How a minibinder meets an oily strand with one acid in it

D38 is the residue to notice on this target: a negative charge in a strand, with oily I27 and V51 close by. The target is a DUF3467 domain-containing protein from Bacteroidota, and the binder is a minibinder of 92 residues. In the starting design the binder's Y68, on a loop, rests on all three and hydrogen-bonds to D38. The binder's strand 3 pairs backbone to backbone with the target's N24, A26 and I28.

Structures and binding outcomes here are all computed; nothing was measured. Each mutant is built on the template, meaning the best design so far, and replaces it only if predicted to bind better.

Target: MEEQNNNQLQIELKEEVAQGTYANLAIITHSSSEFILDFVRVMPGVPKAGVQSRIIVAPEHAKRLLRALEDNIAKYERAFGPIRISEESPMPPLSVVKGEA
Starting design, the first template: SMTSKEAKEKAEKLLKENNVDLEVFVRKYGEGVWLFVFQSKDGKLSISILVMLPPDVVKDYEDKFEDYDHPSENGELIKLVPKIVFKVLKEN

Computed backbone of the complex, before any changes:
Amino acid sequence: MEEQNNNQLQIELKEEVAQGTYANLAIITHSSSEFILDFVRVMPGVPKAGVQSRIIVAPEHAKRLLRALEDNIAKYERAFGPIRISEESPMPPLSVVKGEA
Amino acid sequence: SMTSKEAKEKAEKLLKENNVDLEVFVRKYGEGVWLFVFQSKDGKLSISILVMLPPDVVKDYEDKFEDYDHPSENGELIKLVPKIVFKVLKEN
Repeated sequence: MEEQNNNQLQIELKEEVAQGTYANLAIITHSSSEFILDFVRVMPGVPKAGVQSRIIVAPEHAKRLLRALEDNIAKYERAFGPIRISEESPMPPLSVVKGEA
Repeated sequence: SMTSKEAKEKAEKLLKENNVDLEVFVRKYGEGVWLFVFQSKDGKLSISILVMLPPDVVKDYEDKFEDYDHPSENGELIKLVPKIVFKVLKEN
């Protein structure tokens, strides 16, 4: 099976990455050409907050990532019940709803 | 504890003190879970900061973002904004 994979995408997870990265603050910015997602870890007693991972994606990719995450969250909530967050209001002025559907 | 409205007002005061002309929107999603959005009026700059920190972690007011560097032409402004958020939340 592995010898048949020369024509297929192979994904490697290196040990340094496999342990994962804990983040408790995210800074999301954009330019016309890209989105930058900075995942930061802030810890008690540590004088500096470190950016643990910086992800740079094209705007189309950022939009598709959002949709994929929303879908995965919906499936999670179907299986395990709602994820509780305290703020109920939709995000103000971030989107213009075309078609006023 | 501090409300979204109080946090917004504190952030606006700090923006004025730093001569920064950004609009700010704040959502509190739970204890230690916040969204701050800073936007320019022309819509060309938007900075979203999602905080998922225990409140006691925020009390450590050292300058936690001193070495934060950003490649944007607005990098100095983007660097300042997390410092404002941290200062707002520390004073809770």

Is binding lost with S4A/Y68R? S4, on helix 1, has no steady target contact, while Y68 has the contacts described above. Yes, predicted binding drops sharply, and the template stays. The model no longer settles on a docked pose, so there are no new contacts to read. Arginine's positive charge could suit D38, but it gives up tyrosine's aromatic ring, which may matter more beside I27 and V51.

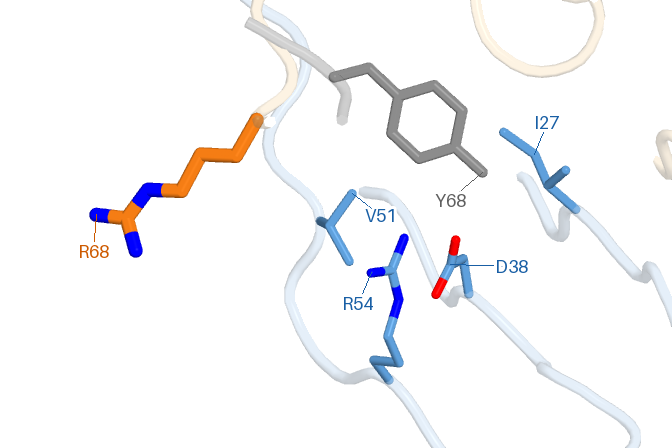
Y68R, laid onto the earlier design's pose, near the target's I27, D38, V51 and R54, with the old side chain gray, the new one orange and the target's residues blue. In every panel, a dashed line is a polar contact in that particular model; only those that persist from model to model count as bonds in the text.

I'm curious whether S48L/L50I would hold the target more firmly than the template does. Both residues sit in strand 3, where S48 pairs with the target's I28 and L50 with A26, backbone to backbone. No, less firmly, by prediction, and the template is kept. No reliable pose emerges. Since those bonds don't use the side chains, the contacts don't explain the decline.

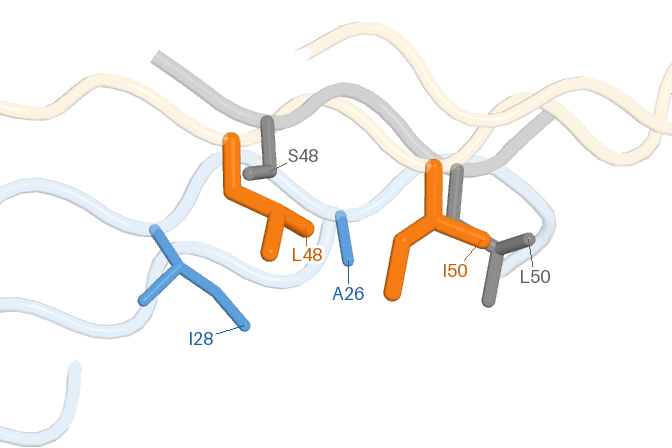
S48L and L50I beside the target's A26 and I28.

What happens to binding with L50G/E62F? L50 still pairs with A26, and E62, on a loop, only grazes the target's P47. A large reduction is predicted, so this mutant is dropped, again without a dependable pose. Glycine is flexible and may unsettle the strand, though E62F could share the blame.

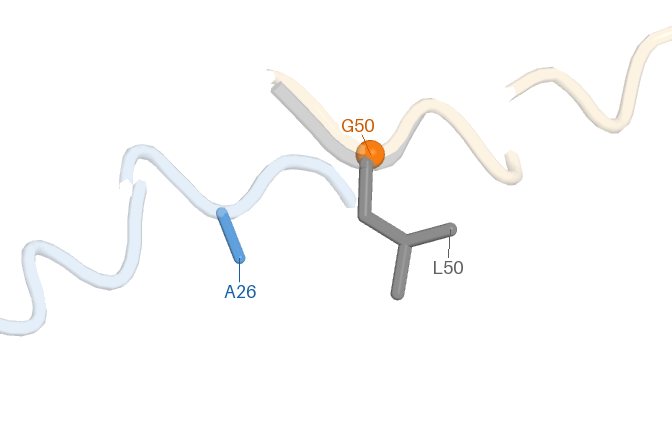
L50G, laid onto the earlier design's pose, beside the target's A26.

Does M52N/H70V improve binding, or is it a liability? M52, in strand 3, pairs with the target's N24 through its backbone and rests its side chain there too. H70, on a loop, hydrogen-bonds to T29 and lies against I36. It improves predicted binding by a large margin and becomes the template. N52 keeps the backbone bond, and V70 lightly touches T29, I36, D38 and R54. Elsewhere, the backbone of S46 bonds to T29, while E73 reaches S31 and the backbone of S32. Oily valine may suit I36 better than histidine, but the two mutations aren't separated.

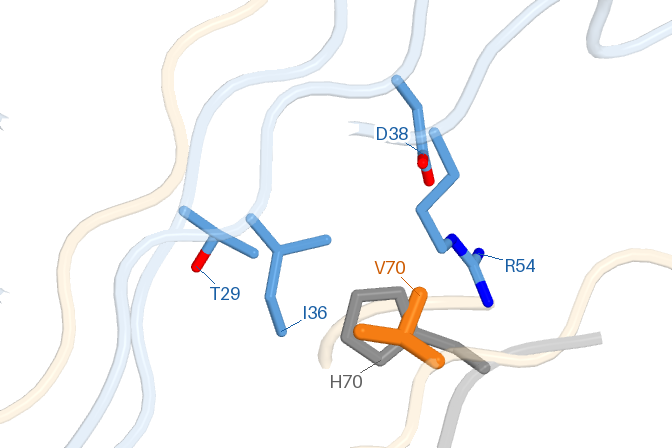
H70V near the target's T29, I36, D38 and R54.

Is binding lost with I47R/V57E? I47, in strand 3, rests on the target's T29, and V57, on a loop, on V42 and P44. Yes, a large loss is predicted, with no settled pose, and the template stands. Both mutations put a charge where an oily side chain was, which probably suits these surroundings poorly.

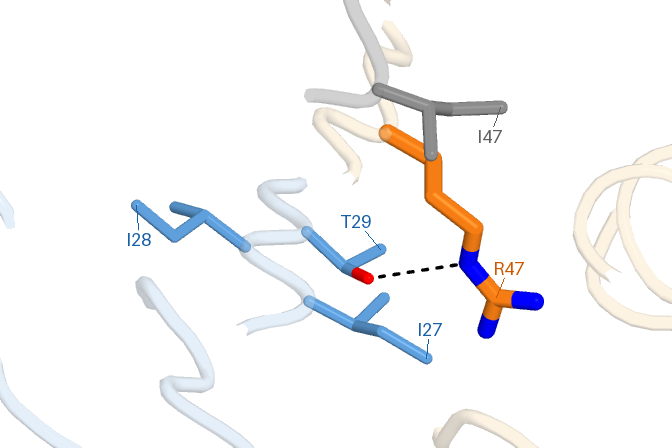
I47R near the target's I27, I28 and T29.

Now V57I/K64I: would it bind the target more firmly than the template? V57 is where it was, and the loop residue K64 skims P47, K48 and A49. Yes, more firmly, the model predicts, and both mutations are carried forward. I57 now covers V42, M43 and P44, I64 rests on A49, and Q39 gains a hydrogen bond to the target's S95. Larger or oilier side chains may simply suit this patch.

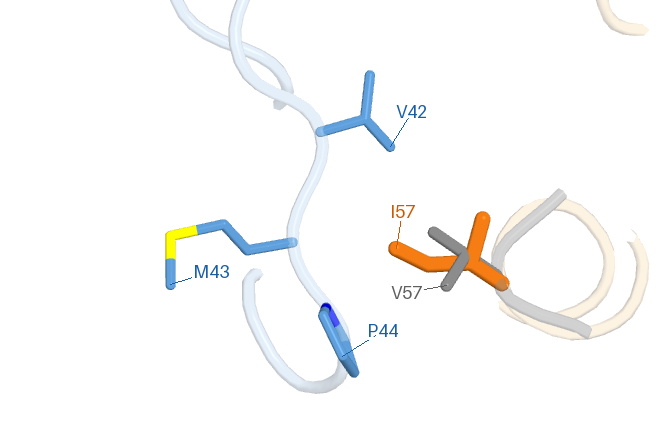
V57I near the target's V42, M43 and P44.

What does S48D/V70K do to binding? S48 pairs with I28 through its backbone, and V70 has its light touches on T29, I36, D38 and R54. The prediction is a large reduction, with no trustworthy pose, so the template is unchanged. Adding two charges may be costly here, though neither is tested alone.

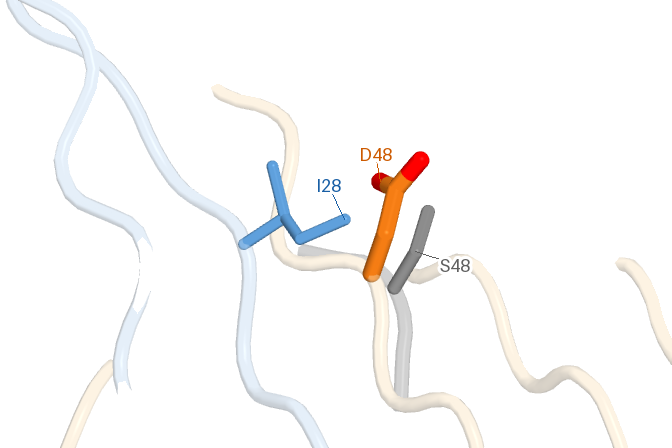
S48D beside the target's I28.

Does D42E/L50F help, or is it a liability? D42, on a loop, has no steady target contact, and L50 pairs with A26. It's a serious liability by prediction, and it isn't kept. F50 still pairs with A26, and E42 touches nothing steadily. The losses lie elsewhere: Q39's bond to S95, I57's hold on V42 and a hydrogen bond from E73 to S32. Why they follow isn't clear from the contacts.

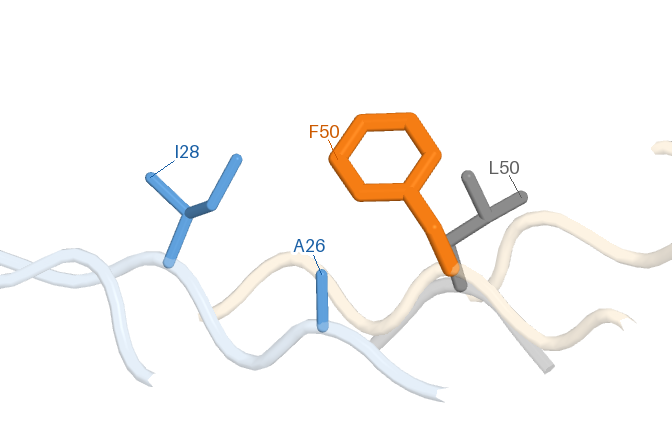
L50F near the target's A26 and I28.

Is binding lost with F25Y/I47M? F25, in strand 1, lies against the target's P92 and P93, and I47 against T29. Yes, the predicted loss is large, and the template remains. Y25 only brushes M91 and L94, although M47 reaches both I27 and T29. Q39 loses S95, and S72 and E73 no longer rest on S31. Tyrosine's added hydroxyl may suit the prolines less well.

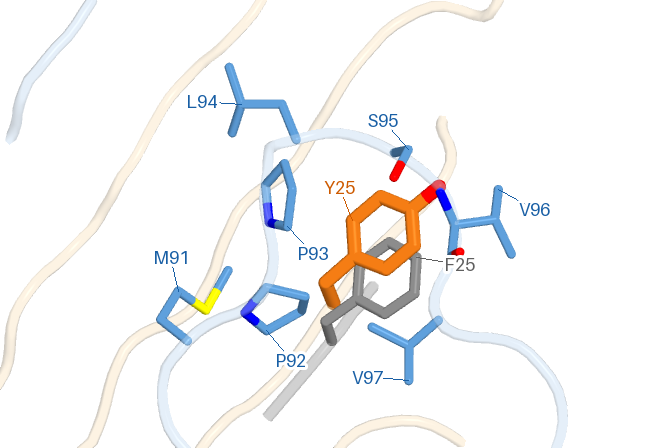
F25Y near the target's M91, P92, P93, L94, S95, V96 and V97.

Would K44E/Y61H hold on more firmly than the template? K44, on a loop, bonds to the target's H30 through its own backbone. Y61, on another loop, rests on V42, V46 and P47, and its side chain hydrogen-bonds to the backbones of M43 and V46. No, less firmly, according to the prediction, and the template is kept. E44 just grazes H30 and H61 finds no steady partner. I64 gains P47, but I57 lets go of V42 and M43. Histidine is smaller than tyrosine and may not fill its place.

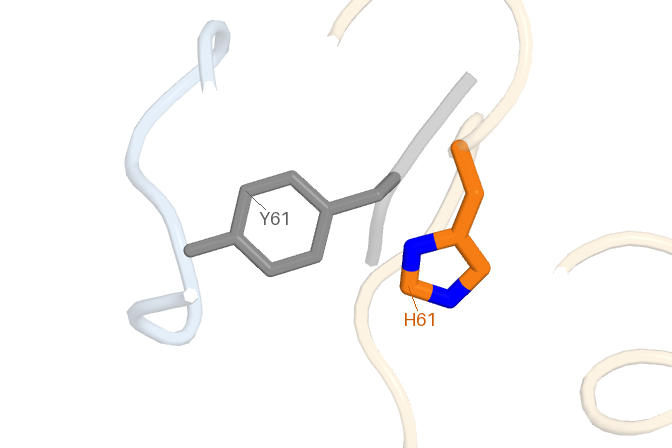
Y61H, with the old binder laid onto the new pose and no target residue close enough to be drawn.

What's the effect of Q39R/Y68F? Q39, in strand 2, hydrogen-bonds to S95, and Y68 still holds I27, D38 and V51. A large reduction is predicted, no firm pose appears, and the template stays. Phenylalanine keeps the ring but has no hydroxyl to bond with D38, a likely part of the problem.

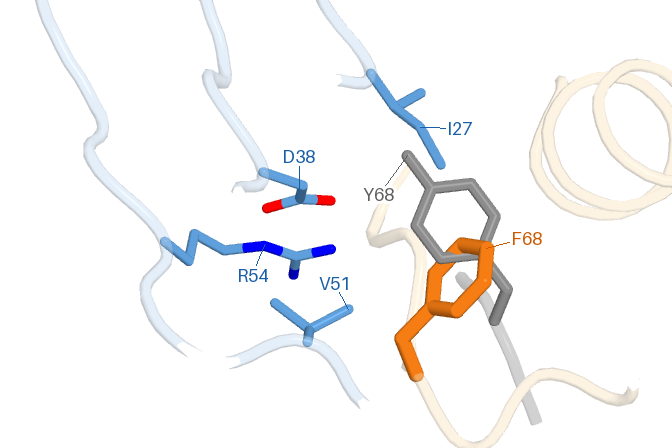
Y68F near the target's I27, D38, V51 and R54.

Is N52M/Y61N an improvement or a liability? N52 pairs with N24 through its backbone, and Y61 has the same contacts as before. It's a marked liability by prediction, and it goes no further. M52 keeps the pairing and rests on N24 again, I64 gains P47 and D67 settles on K48, yet N61 has no steady contact. Small, polar asparagine probably can't replace tyrosine's broad ring.

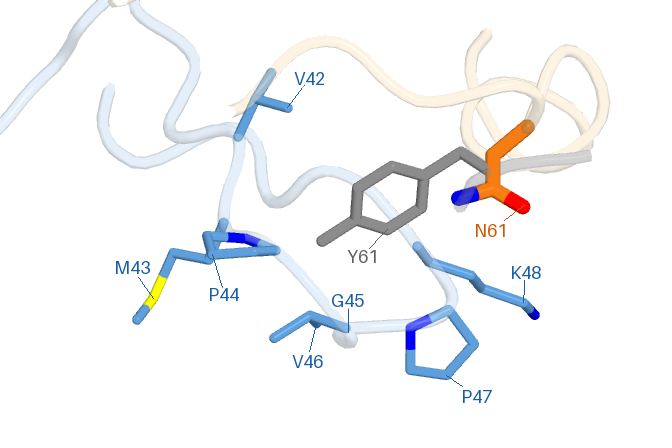
Y61N near the target's V42, M43, P44, G45, V46, P47 and K48.

Is binding lost with V51M/I64M? V51, in strand 3, skims N24 and L25, and I64 rests on A49. No, it's gained, the model predicts, and this mutant becomes the template. M51 now rests on L25, while M64 covers V42, K48 and A49 and pairs with A49 backbone to backbone. V70 also settles on I36, though F25 loses P92 and Q39 loses S95. Methionine's long, oily side chain may be what reaches further at both positions.

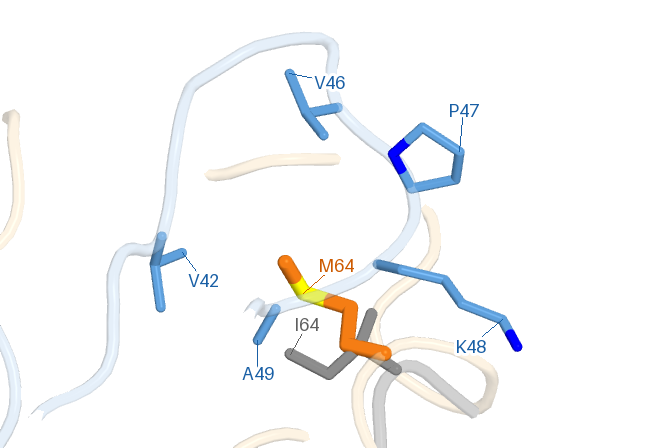
I64M near the target's V42, V46, P47, K48 and A49.

Does M51S/P71N grip more firmly than the template? M51 rests on L25, and P71, on a loop, on I36. No, far less firmly by prediction, so both mutations are dropped. S51 merely skims N24, and N71 has no steady contact. Y61 gains V42, but Y29 loses S86, I47 loses T29 and V70 loses I36. Small or polar side chains probably cover these oily residues poorly.

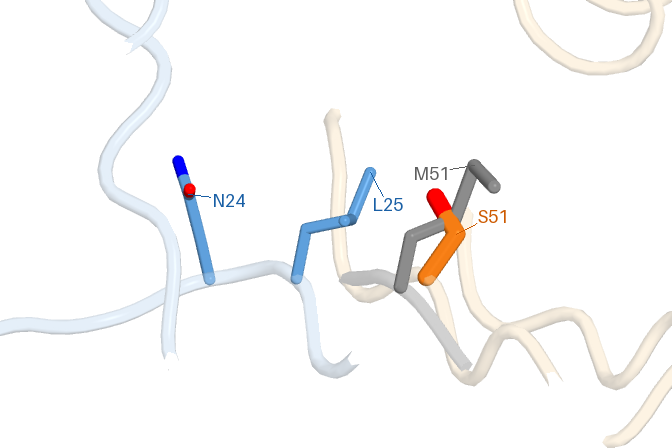
M51S near the target's N24 and L25.

What's the outcome of D67Y/S72I? Both are loop residues: D67 forms a salt bridge with K48, and S72 rests on S31. A reduction is predicted, and the template holds. Y67 still lies on K48, and I72 touches S31 and I36, but V70 and P71 lose I36 and K44 loses its bond to H30. Tyrosine has no negative charge to pair with K48, which may account for some of it.

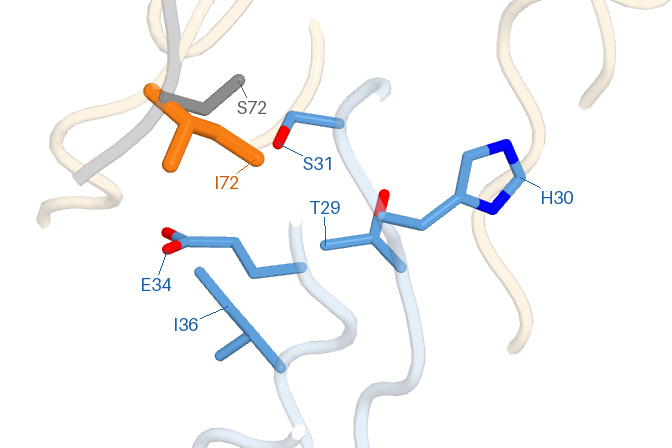
S72I near the target's T29, H30, S31, E34 and I36.

Does Y29N/F65Y help or hurt? Y29, in strand 1, rests on S86 and bonds to it through its backbone. F65, on a loop, lies against V40 and A49. It hurts, by prediction, and isn't adopted. N29 keeps only the backbone bond. Y65 gains K48, G50 and a backbone pairing with A49, but M64 loses its own pairing there along with V42, and D67's salt bridge goes. F25 gains P92 and D60 gains G45, without rescuing the prediction. Tyrosine's polar hydroxyl may fit less well than plain phenylalanine beside V40.

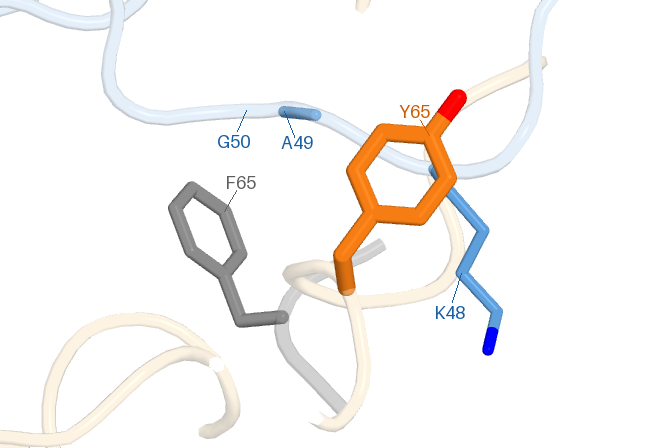
F65Y near the target's K48, A49 and G50, with the old binder laid onto the new pose.

Is binding lost with I47Y/F65P? I47 rests on T29, and F65 on V40 and A49. Yes, a large loss is predicted, and the template stays. Y47 still meets T29 and P65 still meets A49, but the whole pose shifts. M64 loses V42 and A49, while Y61 gains A49 and E62 pairs with the backbone of P47. Proline is smaller than phenylalanine and has no aromatic ring, so it may cover less here.

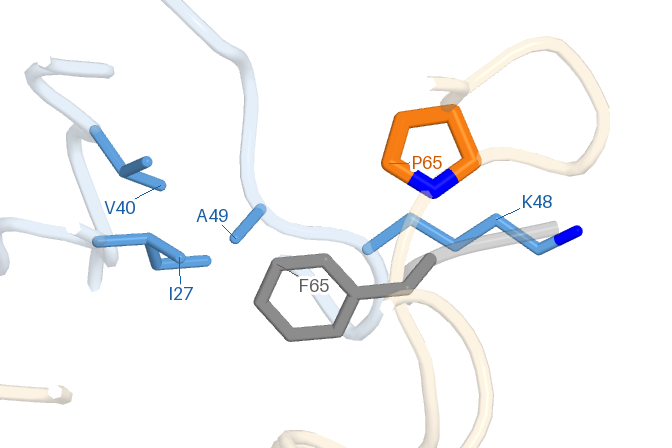
F65P near the target's I27, V40, K48 and A49.

The best design overall is therefore the V51M/I64M mutant, which also carries N52, I57 and V70. It is predicted to bind far better than the starting design.

Final design: SMTSKEAKEKAEKLLKENNVDLEVFVRKYGEGVWLFVFQSKDGKLSISILMNLPPDIVKDYEDMFEDYDVPSENGELIKLVPKIVFKVLKEN

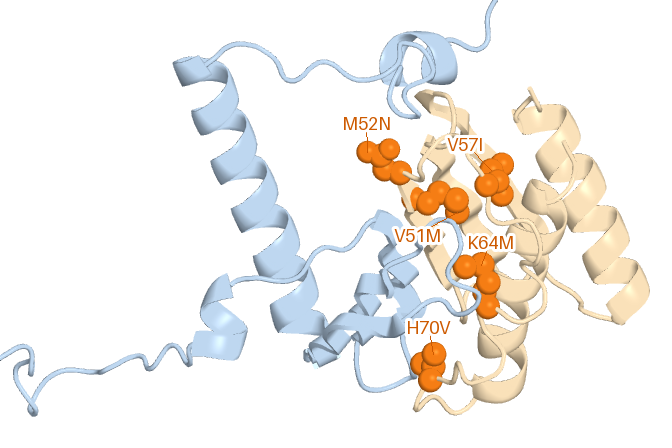
The whole final complex, target pale blue and binder pale orange, with the side chains that differ from the start as orange spheres.

So what does this target want from a binder? The predictions favor a strand that pairs by backbone with N24, A26 and I28, with serine at 48 and leucine at 50; every replacement tried at either position came out worse, always in company with another mutation. At 68 they favor tyrosine, ring and hydroxyl together, for I27, V51 and D38. Tyrosine at 61 and phenylalanine at 65 also look worth keeping.

Oily side chains are favored around the rest of the site: isoleucine at 47 and 57, methionine at 51 and 64, valine at 70 and proline at 71. An acid at 67 suits K48. What to avoid, on these predictions, is a charge at 47, 48, 57 or 70, or a small polar residue at 51, 61 or 71. Because the mutations came in pairs, each of these lessons is a lean rather than a proof, and keeping a contact didn't always keep the predicted binding.